# Editing a nanobody against the chaperone NapD

The starting design is a 123-residue nanobody, modelled against the helical surface and adjoining loops of NapD, a chaperone from Planctomycetota. Every structure and binding outcome here is computed, not measured.

Target sequence: MPLLFGEASAVPISGLIVTFQSSVAEHSNTIAVLRKIPEIDIGESAGSKLAIVIDSETKRRDQEIWDTVQQLPGVIDLAVAMVAFDEDHQAN

Starting nanobody: QVQLVESGGGLAKPGGSLRLSCVATGTSFRLVAAGWYRQAPGKDRELVAEIFSGGLINYADSVKGRFTISRDDAKNAVYLQMSDLKSEDTAVYYCNIYAAIPRGGGDVVVEYWGQGTRVTVSS

Co-folded model of the target and the binder:
């Protein structure tokens, strides 16, 4: 579907902390599902928390990814840790 | 236990259509992710399409606009509608499912693979 009326506004890059109900190491198959999502880069983990970065092309895709991650088995919280806009953002 | 049975493969001509089915049988489960992978002779297995419990869908670039993945939760089935088939679509197609299986204390996520169904597209 073509973009209309500026719906192509920049979607920020989001750094998130995923909190699992137990240690990240106990959720390897859930993490394997996360790896299937091309917009996600998986970062470091500590205890029950896993850092991820989401970089989506559209707001709709970004929301679909957020919803998917929140519904994954073992995930009890998903929180924003950092937000960045496109590479030329705020350079003005 | 969950077992996956793929069907719907076979011979097609270029420009034709096939619909692959993957039916899960056995214990009760909740779909976390499901998809189709394919392996052509002499090549590595590659993603074709996948669908997640939250509705997120992914396609390989080579099949976008031609293939459609869908699911039917009442039948425990995942489908791949293949249209405008090309010779490069010739491969064995495998169903893959990540299932959440109920247990005391929470669900366990388990990965399952089907045995494969062959698709041949020849002019």
């Amino acid at each position: 579907m073509p973009l209309l009326f500026g719906e192509a506004s920049a979607v920020p890059i989001s750094g998130l902390i995923v909190t699992f109900q137990s240690s990240v190491a106990e959720h390897s198959n859930t993490i394997a599902v996360l790896r299937k999502i091309p917009e996600i880069d998986i970062g470091e983990s500590a205890g029950s928390k896993l850092a991820i970065v989401i970089d989506s092309e559209t707001k709709r895709r970004d929301q679909e990814i957020w919803d998917t991650v929140q519904q994954l088995p073992g995930v009890i919280d998903l929180a924003v840790a950092m937000v960045a806009f496109d590479e030329d953002h705020q350079a003005n | 236990q969950v077992q996956l049975v793929e069907s719907g493969g076979g011979l097609a001509k270029p420009g034709g259509s096939l619909r692959l089915s993957c039916v899960a049988t056995g214990t009760s489960f909740r779909l976390v992710a499901a998809g189709w992978y394919r392996q052509a002779p002499g090549k590595d297995r590659e993603l074709v399409a996948e669908i997640f419990s939250g509705g997120l869908i992914n396609y390989a670039d080579s099949v976008k606009g031609r293939f459609t993945i869908s699911r039917d939760d009442a039948k425990n089935a995942v489908y791949l509608q293949m249209s405008d088939l090309k010779s490069e679509d010739t491969a064995v197609y495998y169903c893959n499912i990540y299932a959440a299986i109920p247990r005391g204390g929470g669900d366990v996520v388990v990965e399952y693979w089907g045995q494969g169904t062959r698709v041949t597209v020849s002019s």

Residues are numbered sequentially along each chain, not by an antibody scheme. The target's Lys36 sits centrally, forming a salt bridge with the binder's Glu50 and a hydrogen bond with its framework Tyr37. From the CDR2 loop, Phe52 and Leu56 cover a patch around target Ile37, while Asn58 and the Ile57 backbone hydrogen-bond to target Arg61. From CDR3, Tyr98 lies along the helix bearing Lys36, and Val109 meets target Asn29 and Pro73. CDR1 touches target Val33 and Pro73.

Each mutant is compared with the parent sequence, meaning the best design so far.

## Ser53Asn and Gly105Lys

What comes of an amide in CDR2 and a positive charge in CDR3? The mutant ranks worse and is dropped. Asn53 only grazes target Gln71, as serine did, and now Thr68 too. Lys105, like glycine, merely brushes target Gln21. Neither polar group finds a firm partner.

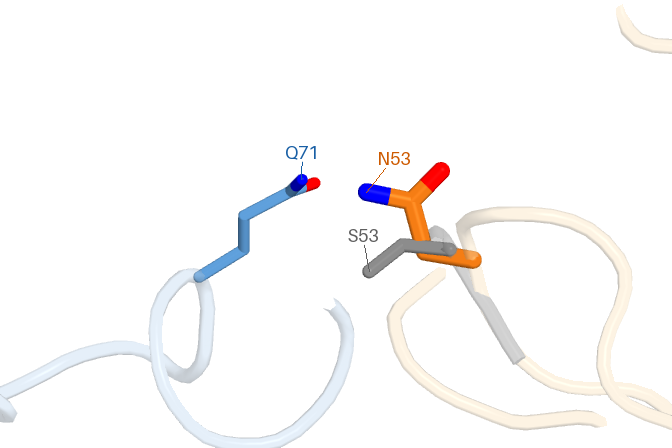
Ser53Asn beside target Gln71, with the old side chain gray, the new one orange and target residues blue. Dashes in these pictures mark polar contacts in a single prediction; the text follows the consensus of the predictions, so the two can differ.

## Ser53Ile, Gly106Gln and Val109Ala

What if position 53 turns hydrophobic while CDR3 gains a glutamine and trims a valine? Predicted binding tightens, and this becomes the parent sequence. Ile53 rests against target Gln71, and its backbone hydrogen-bonds to Thr68. Gln106 reaches lightly toward target Gln21, while Ala109 keeps valine's contacts, including a backbone hydrogen bond to target Asn29. Better packing at 53 is a plausible cause, but the edits share the credit.

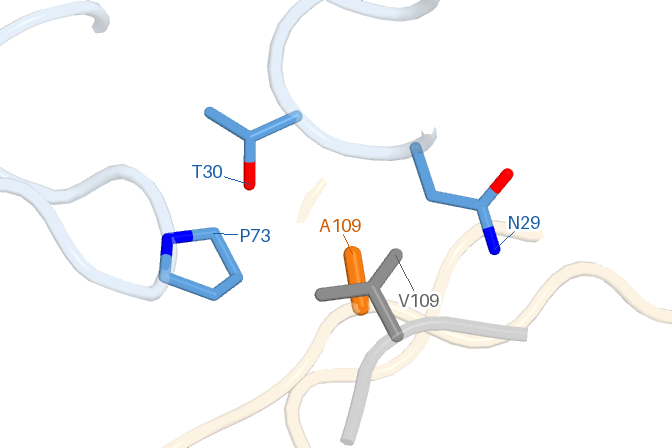
Val109Ala among target Asn29, Thr30 and Pro73.

## Gly54Asn and Asn58Lys

How does CDR2 respond to two larger side chains? The mutant ranks far worse and is discarded. It cannot be placed reliably, so its contacts are unknown. In the parent sequence, Gly54 lies near the target helix carrying Thr68, and Asn58 hydrogen-bonds to target Arg61 and the Lys36 backbone. Crowding at 54 or charge repulsion at 58 could be responsible.

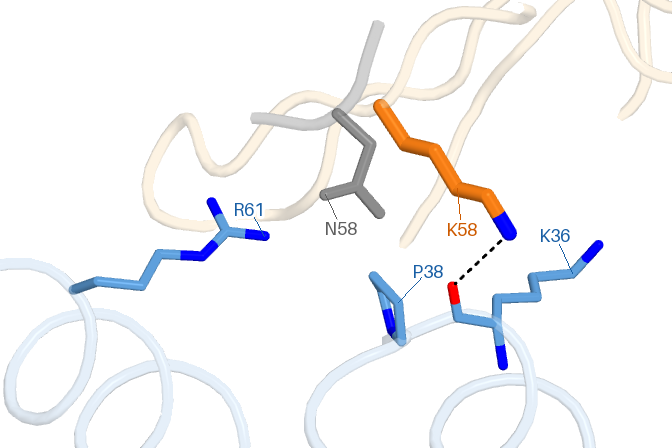
Asn58Lys near target Lys36, Pro38 and Arg61.

## Arg103Gln

Does removing a charge from CDR3 matter? The mutant is a better predicted binder and becomes the parent sequence. Neither arginine nor glutamine touches the target consistently, so the contacts do not explain the gain.

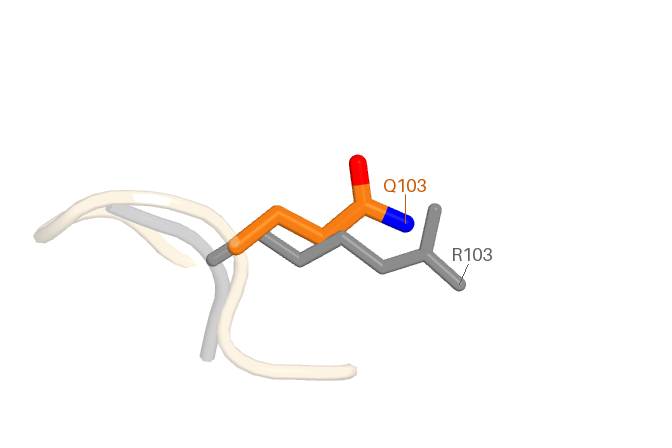
Arg103Gln, with no target residue close enough to draw.

## Phe52Ile, Asn96Asp and Ala109Glu

What happens when CDR2 trades a ring for a branched chain and CDR3 gains two acids? Predicted binding is much weaker, and the edits are dropped. Phe52 covered target Val33, Lys36, Ile37 and Thr68; isoleucine retains only Lys36, and CDR2 loses its hold on Arg61. Asp96 remains marginal to target Lys36. Glu109 adds hydrogen bonds to target His27 and Thr30, but these apparently cannot offset the losses.

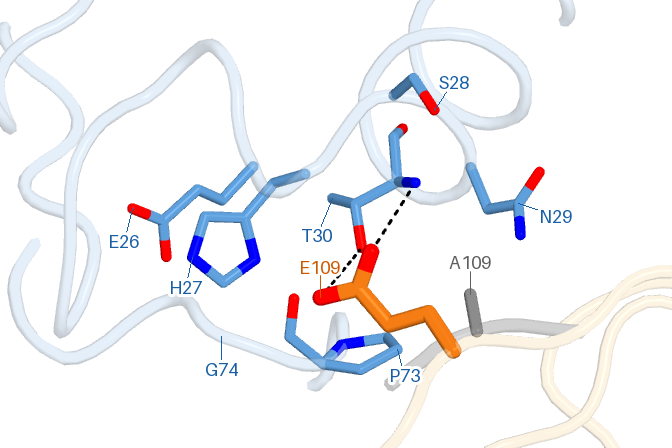
Ala109Glu near target His27, Asn29, Thr30 and Pro73.

## Ile53Thr, Leu56Trp and Val108Leu

How do a threonine and a tryptophan in CDR2 fare alongside a leucine in CDR3? This is a far poorer predicted binder, and the parent sequence stands. Trp56 reaches target Pro38 but gives up leucine's contacts with Glu64 and Ile65, and the Ile57 backbone lets go of target Arg61. Thr53 loosens against target Gln71, while Leu108 stays peripheral. The large ring may displace CDR2.

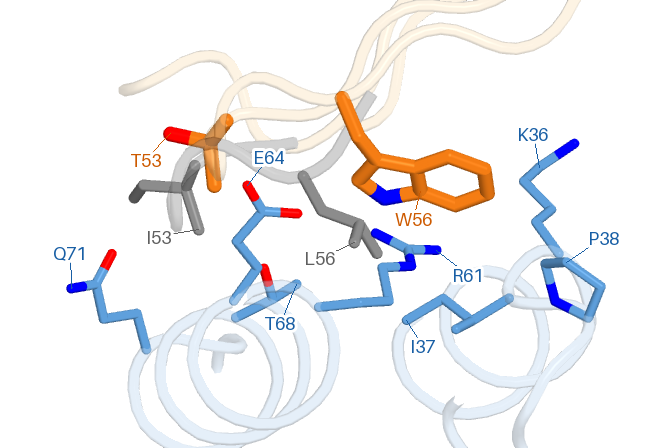
Leu56Trp and Ile53Thr with target Ile37, Pro38, Arg61 and Gln71.

## Gln106His and Ala109Phe

What do two rings do for CDR3? The mutant ranks worse and is set aside. Phe109 keeps alanine's contacts and adds target Thr30 and Val33, but the binder's Ala100 leaves target Pro73, and His106 loses glutamine's light contacts around Gln21. Covering more surface at one position need not improve the whole.

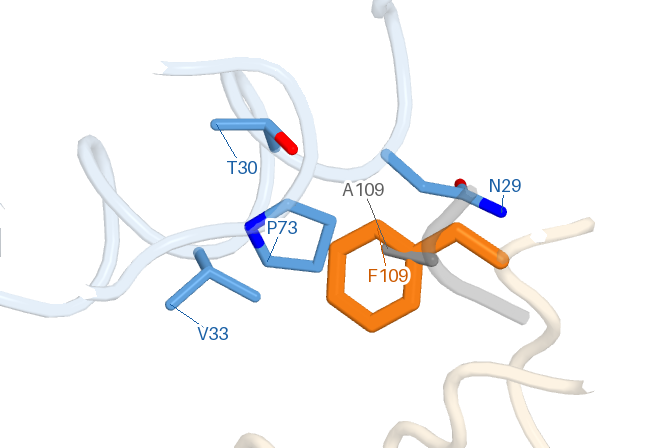
Ala109Phe against target Asn29, Thr30, Val33 and Pro73.

## Val32Phe, Glu50Pro and Gly54Asn

What follows from a ring in CDR1 plus proline and asparagine in CDR2? The mutant ranks far worse and is not kept. No dependable binding arrangement emerges. Proline cannot make Glu50's salt bridge to target Lys36 and may distort the strand, while Phe32 enlarges a residue already touching target Pro73. Gly54Asn has now accompanied two such results, though never alone.

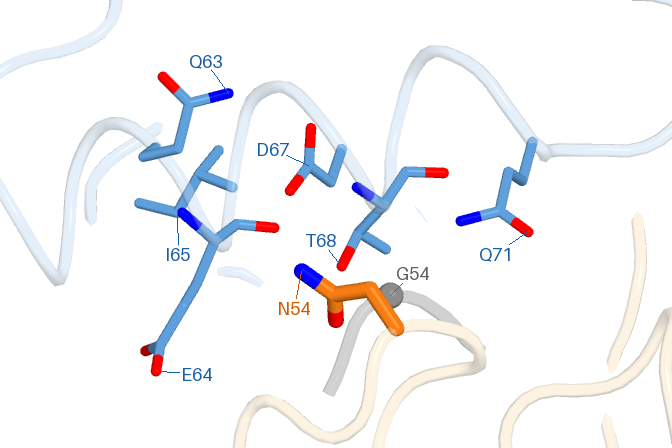
Gly54Asn near target Glu64, Asp67, Thr68 and Gln71, with the mutant laid onto the earlier pose.

## Ala100Ile

What does one bulkier hydrophobic residue in CDR3 do? The mutant is predicted to bind far more weakly, so alanine stays. Both side chains touch target Pro73, and the binder's Val32 even regains contact with target Val33. These contacts leave the drop unexplained; perhaps a branched side chain strains the loop.

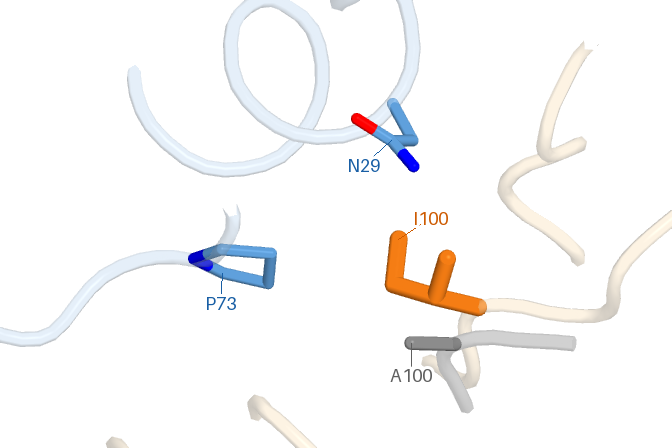
Ala100Ile near target Asn29 and Pro73, with the old binder laid onto the new pose.

## Ile53Leu

Are two isomers interchangeable in CDR2? Leucine ranks worse, so isoleucine is retained. Both lie against target Gln71, and Leu53 shows the backbone hydrogen bond to Thr68 that comes and goes with isoleucine. No lost contact accounts for the difference, which may reflect isoleucine's branching nearer the backbone.

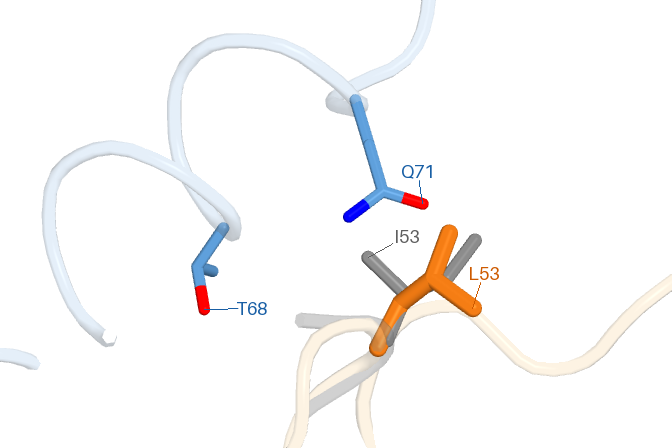
Ile53Leu beside target Thr68 and Gln71.

## Asn58Lys, Ala100Ser and Gln106Leu

How does lysine at 58 behave with two CDR3 edits? Predicted binding weakens, and none is carried forward. Lys58 keeps the hydrogen bond to the target's Lys36 backbone but loses the one to Arg61, as expected when a donor replaces an acceptor facing arginine. Ser100 still touches target Pro73, and Leu106 settles against Gln21. Since this mutant still docks, Asn58Lys alone probably does not explain the earlier collapse with Gly54Asn.

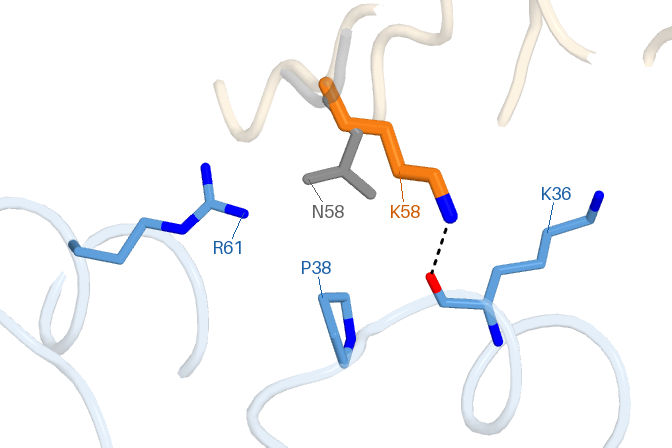
Asn58Lys with target Lys36, Pro38 and Arg61.

## Phe52His, Leu56Glu and Ala100Gln

What if three nonpolar residues in CDR2 and CDR3 turn polar? The mutant ranks far worse and is dropped. Its position on the target is too uncertain to read contacts from. Phe52 and Leu56 both covered target Ile37, and Ala100 met Pro73. Polar replacements plausibly pay for shedding water without finding partners there.

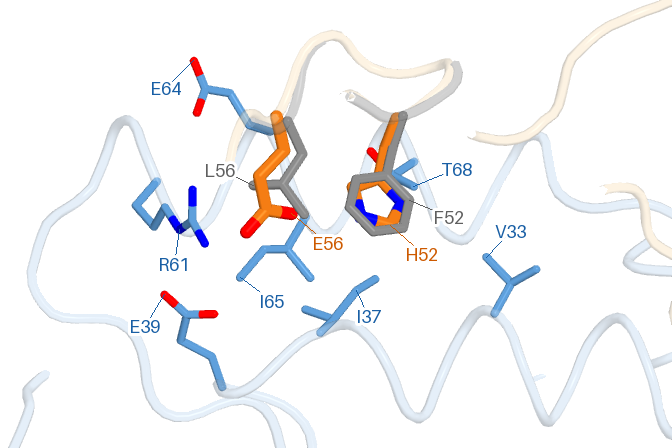
Phe52His and Leu56Glu near target Val33, Ile37, Arg61 and Ile65, with the mutant laid onto the earlier pose.

## Glu50Asp and Gly55Ser

What results from a shorter acid and an added serine in CDR2? Tighter binding is predicted, making this the new parent sequence. Asp50 keeps the salt bridge to target Lys36, though not glutamate's packing against it. Ser55 skims target Glu64, where glycine skimmed Thr68. Nearby, Leu56 gains target Thr68 and Asn58 gains Pro38. The loop may seat more snugly, through either edit or both.

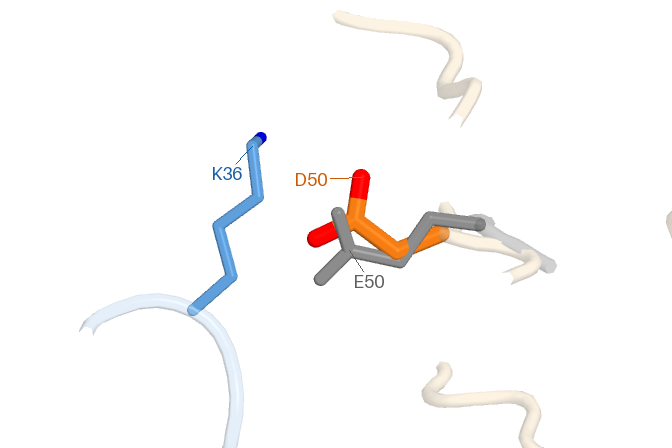
Glu50Asp facing target Lys36.

## Phe52Asn and Asp107Ser

How do small polar residues serve at 52 in CDR2 and 107 in CDR3? The result is a much poorer predicted binder, and it is discarded. Asn52 keeps target Thr68 but abandons Val33, Lys36 and Ile37. Position 107, previously only in light contact, gains a hydrogen bond between its backbone and that of target Gly74. Every mutant lacking Phe52 has fallen sharply, which suggests the ring matters, although other edits always came along.

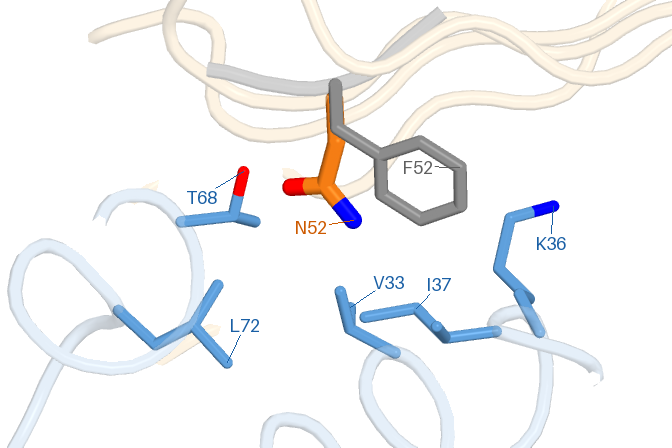
Phe52Asn among target Val33, Lys36, Ile37, Thr68 and Leu72.

## Leu56Trp and Val110Leu

What does tryptophan at 56 do with a different CDR3 companion? The mutant ranks far worse, leaving the parent sequence unchanged. Trp56 again reaches target Pro38, now losing Ile65 and Thr68, and the hydrogen bonds from Ile57 and Asn58 to target Arg61 disappear. Leu110, like valine, only brushes target Asn29. The repeated disruption points to tryptophan as the likelier cause.

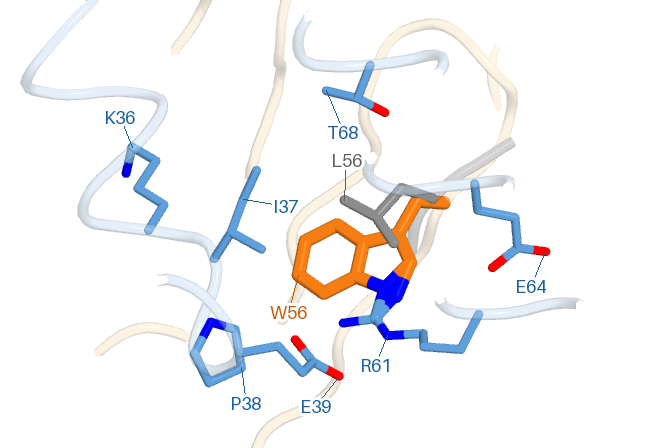
Leu56Trp near target Ile37, Pro38, Arg61 and Thr68.

## Arg30Tyr and Ile53Gln

What about tyrosine in CDR1 and glutamine in CDR2? The mutant is predicted to bind more weakly and is not kept. Arg30 hydrogen-bonded to the target's Gln71 backbone, whereas Tyr30 just grazes Pro73. Gln53 loses isoleucine's packing against Gln71 and its backbone bond to Thr68. Both edits loosen the same edge, so either could contribute.

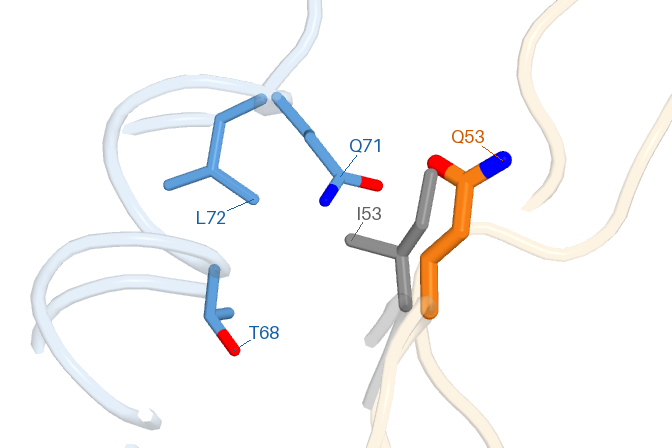
Ile53Gln beside target Thr68, Gln71 and Leu72.

## The final design and what NapD favors

The best design carries Glu50Asp, Ser53Ile, Gly55Ser, Arg103Gln, Gly106Gln and Val109Ala. It ranks far better than the start, and its interface is predicted with confidence.

Final nanobody: QVQLVESGGGLAKPGGSLRLSCVATGTSFRLVAAGWYRQAPGKDRELVADIFIGSLINYADSVKGRFTISRDDAKNAVYLQMSDLKSEDTAVYYCNIYAAIPQGGQDVAVEYWGQGTRVTVSS

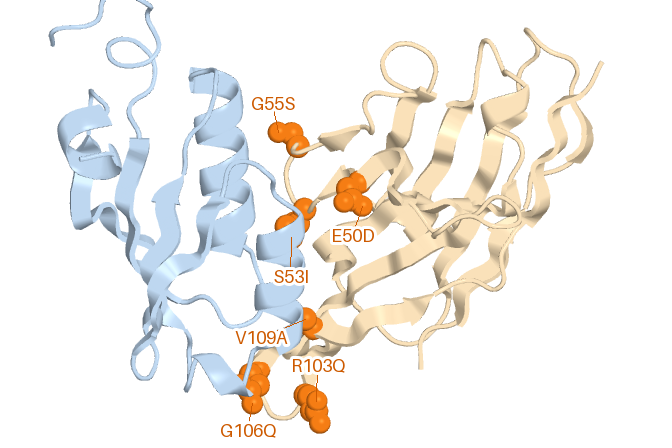
The final complex, target pale blue and binder pale orange, with side chains that differ from the start as orange spheres.

The predictions favor an interface built largely on CDR2. Target Lys36 suits an acid at binder position 50, supported by Tyr37 and Tyr98. The patch around target Val33, Ile37 and Ile65 favors phenylalanine at 52 and leucine at 56, while target Arg61 pairs with Asn58 and the Ile57 backbone. Isoleucine at 53 and arginine at 30 hold target Gln71. Near target Asn29 and Pro73, alanines at 100 and 109 suffice, and neutral glutamine outranks arginine at 103 for reasons unseen.

The clearest single edit to avoid is isoleucine at 100, with leucine at 53 a smaller setback. On evidence from combined edits, the predictions also disfavor replacing Phe52, placing tryptophan at 56, putting lysine opposite target Arg61, and giving up Gly54 for asparagine.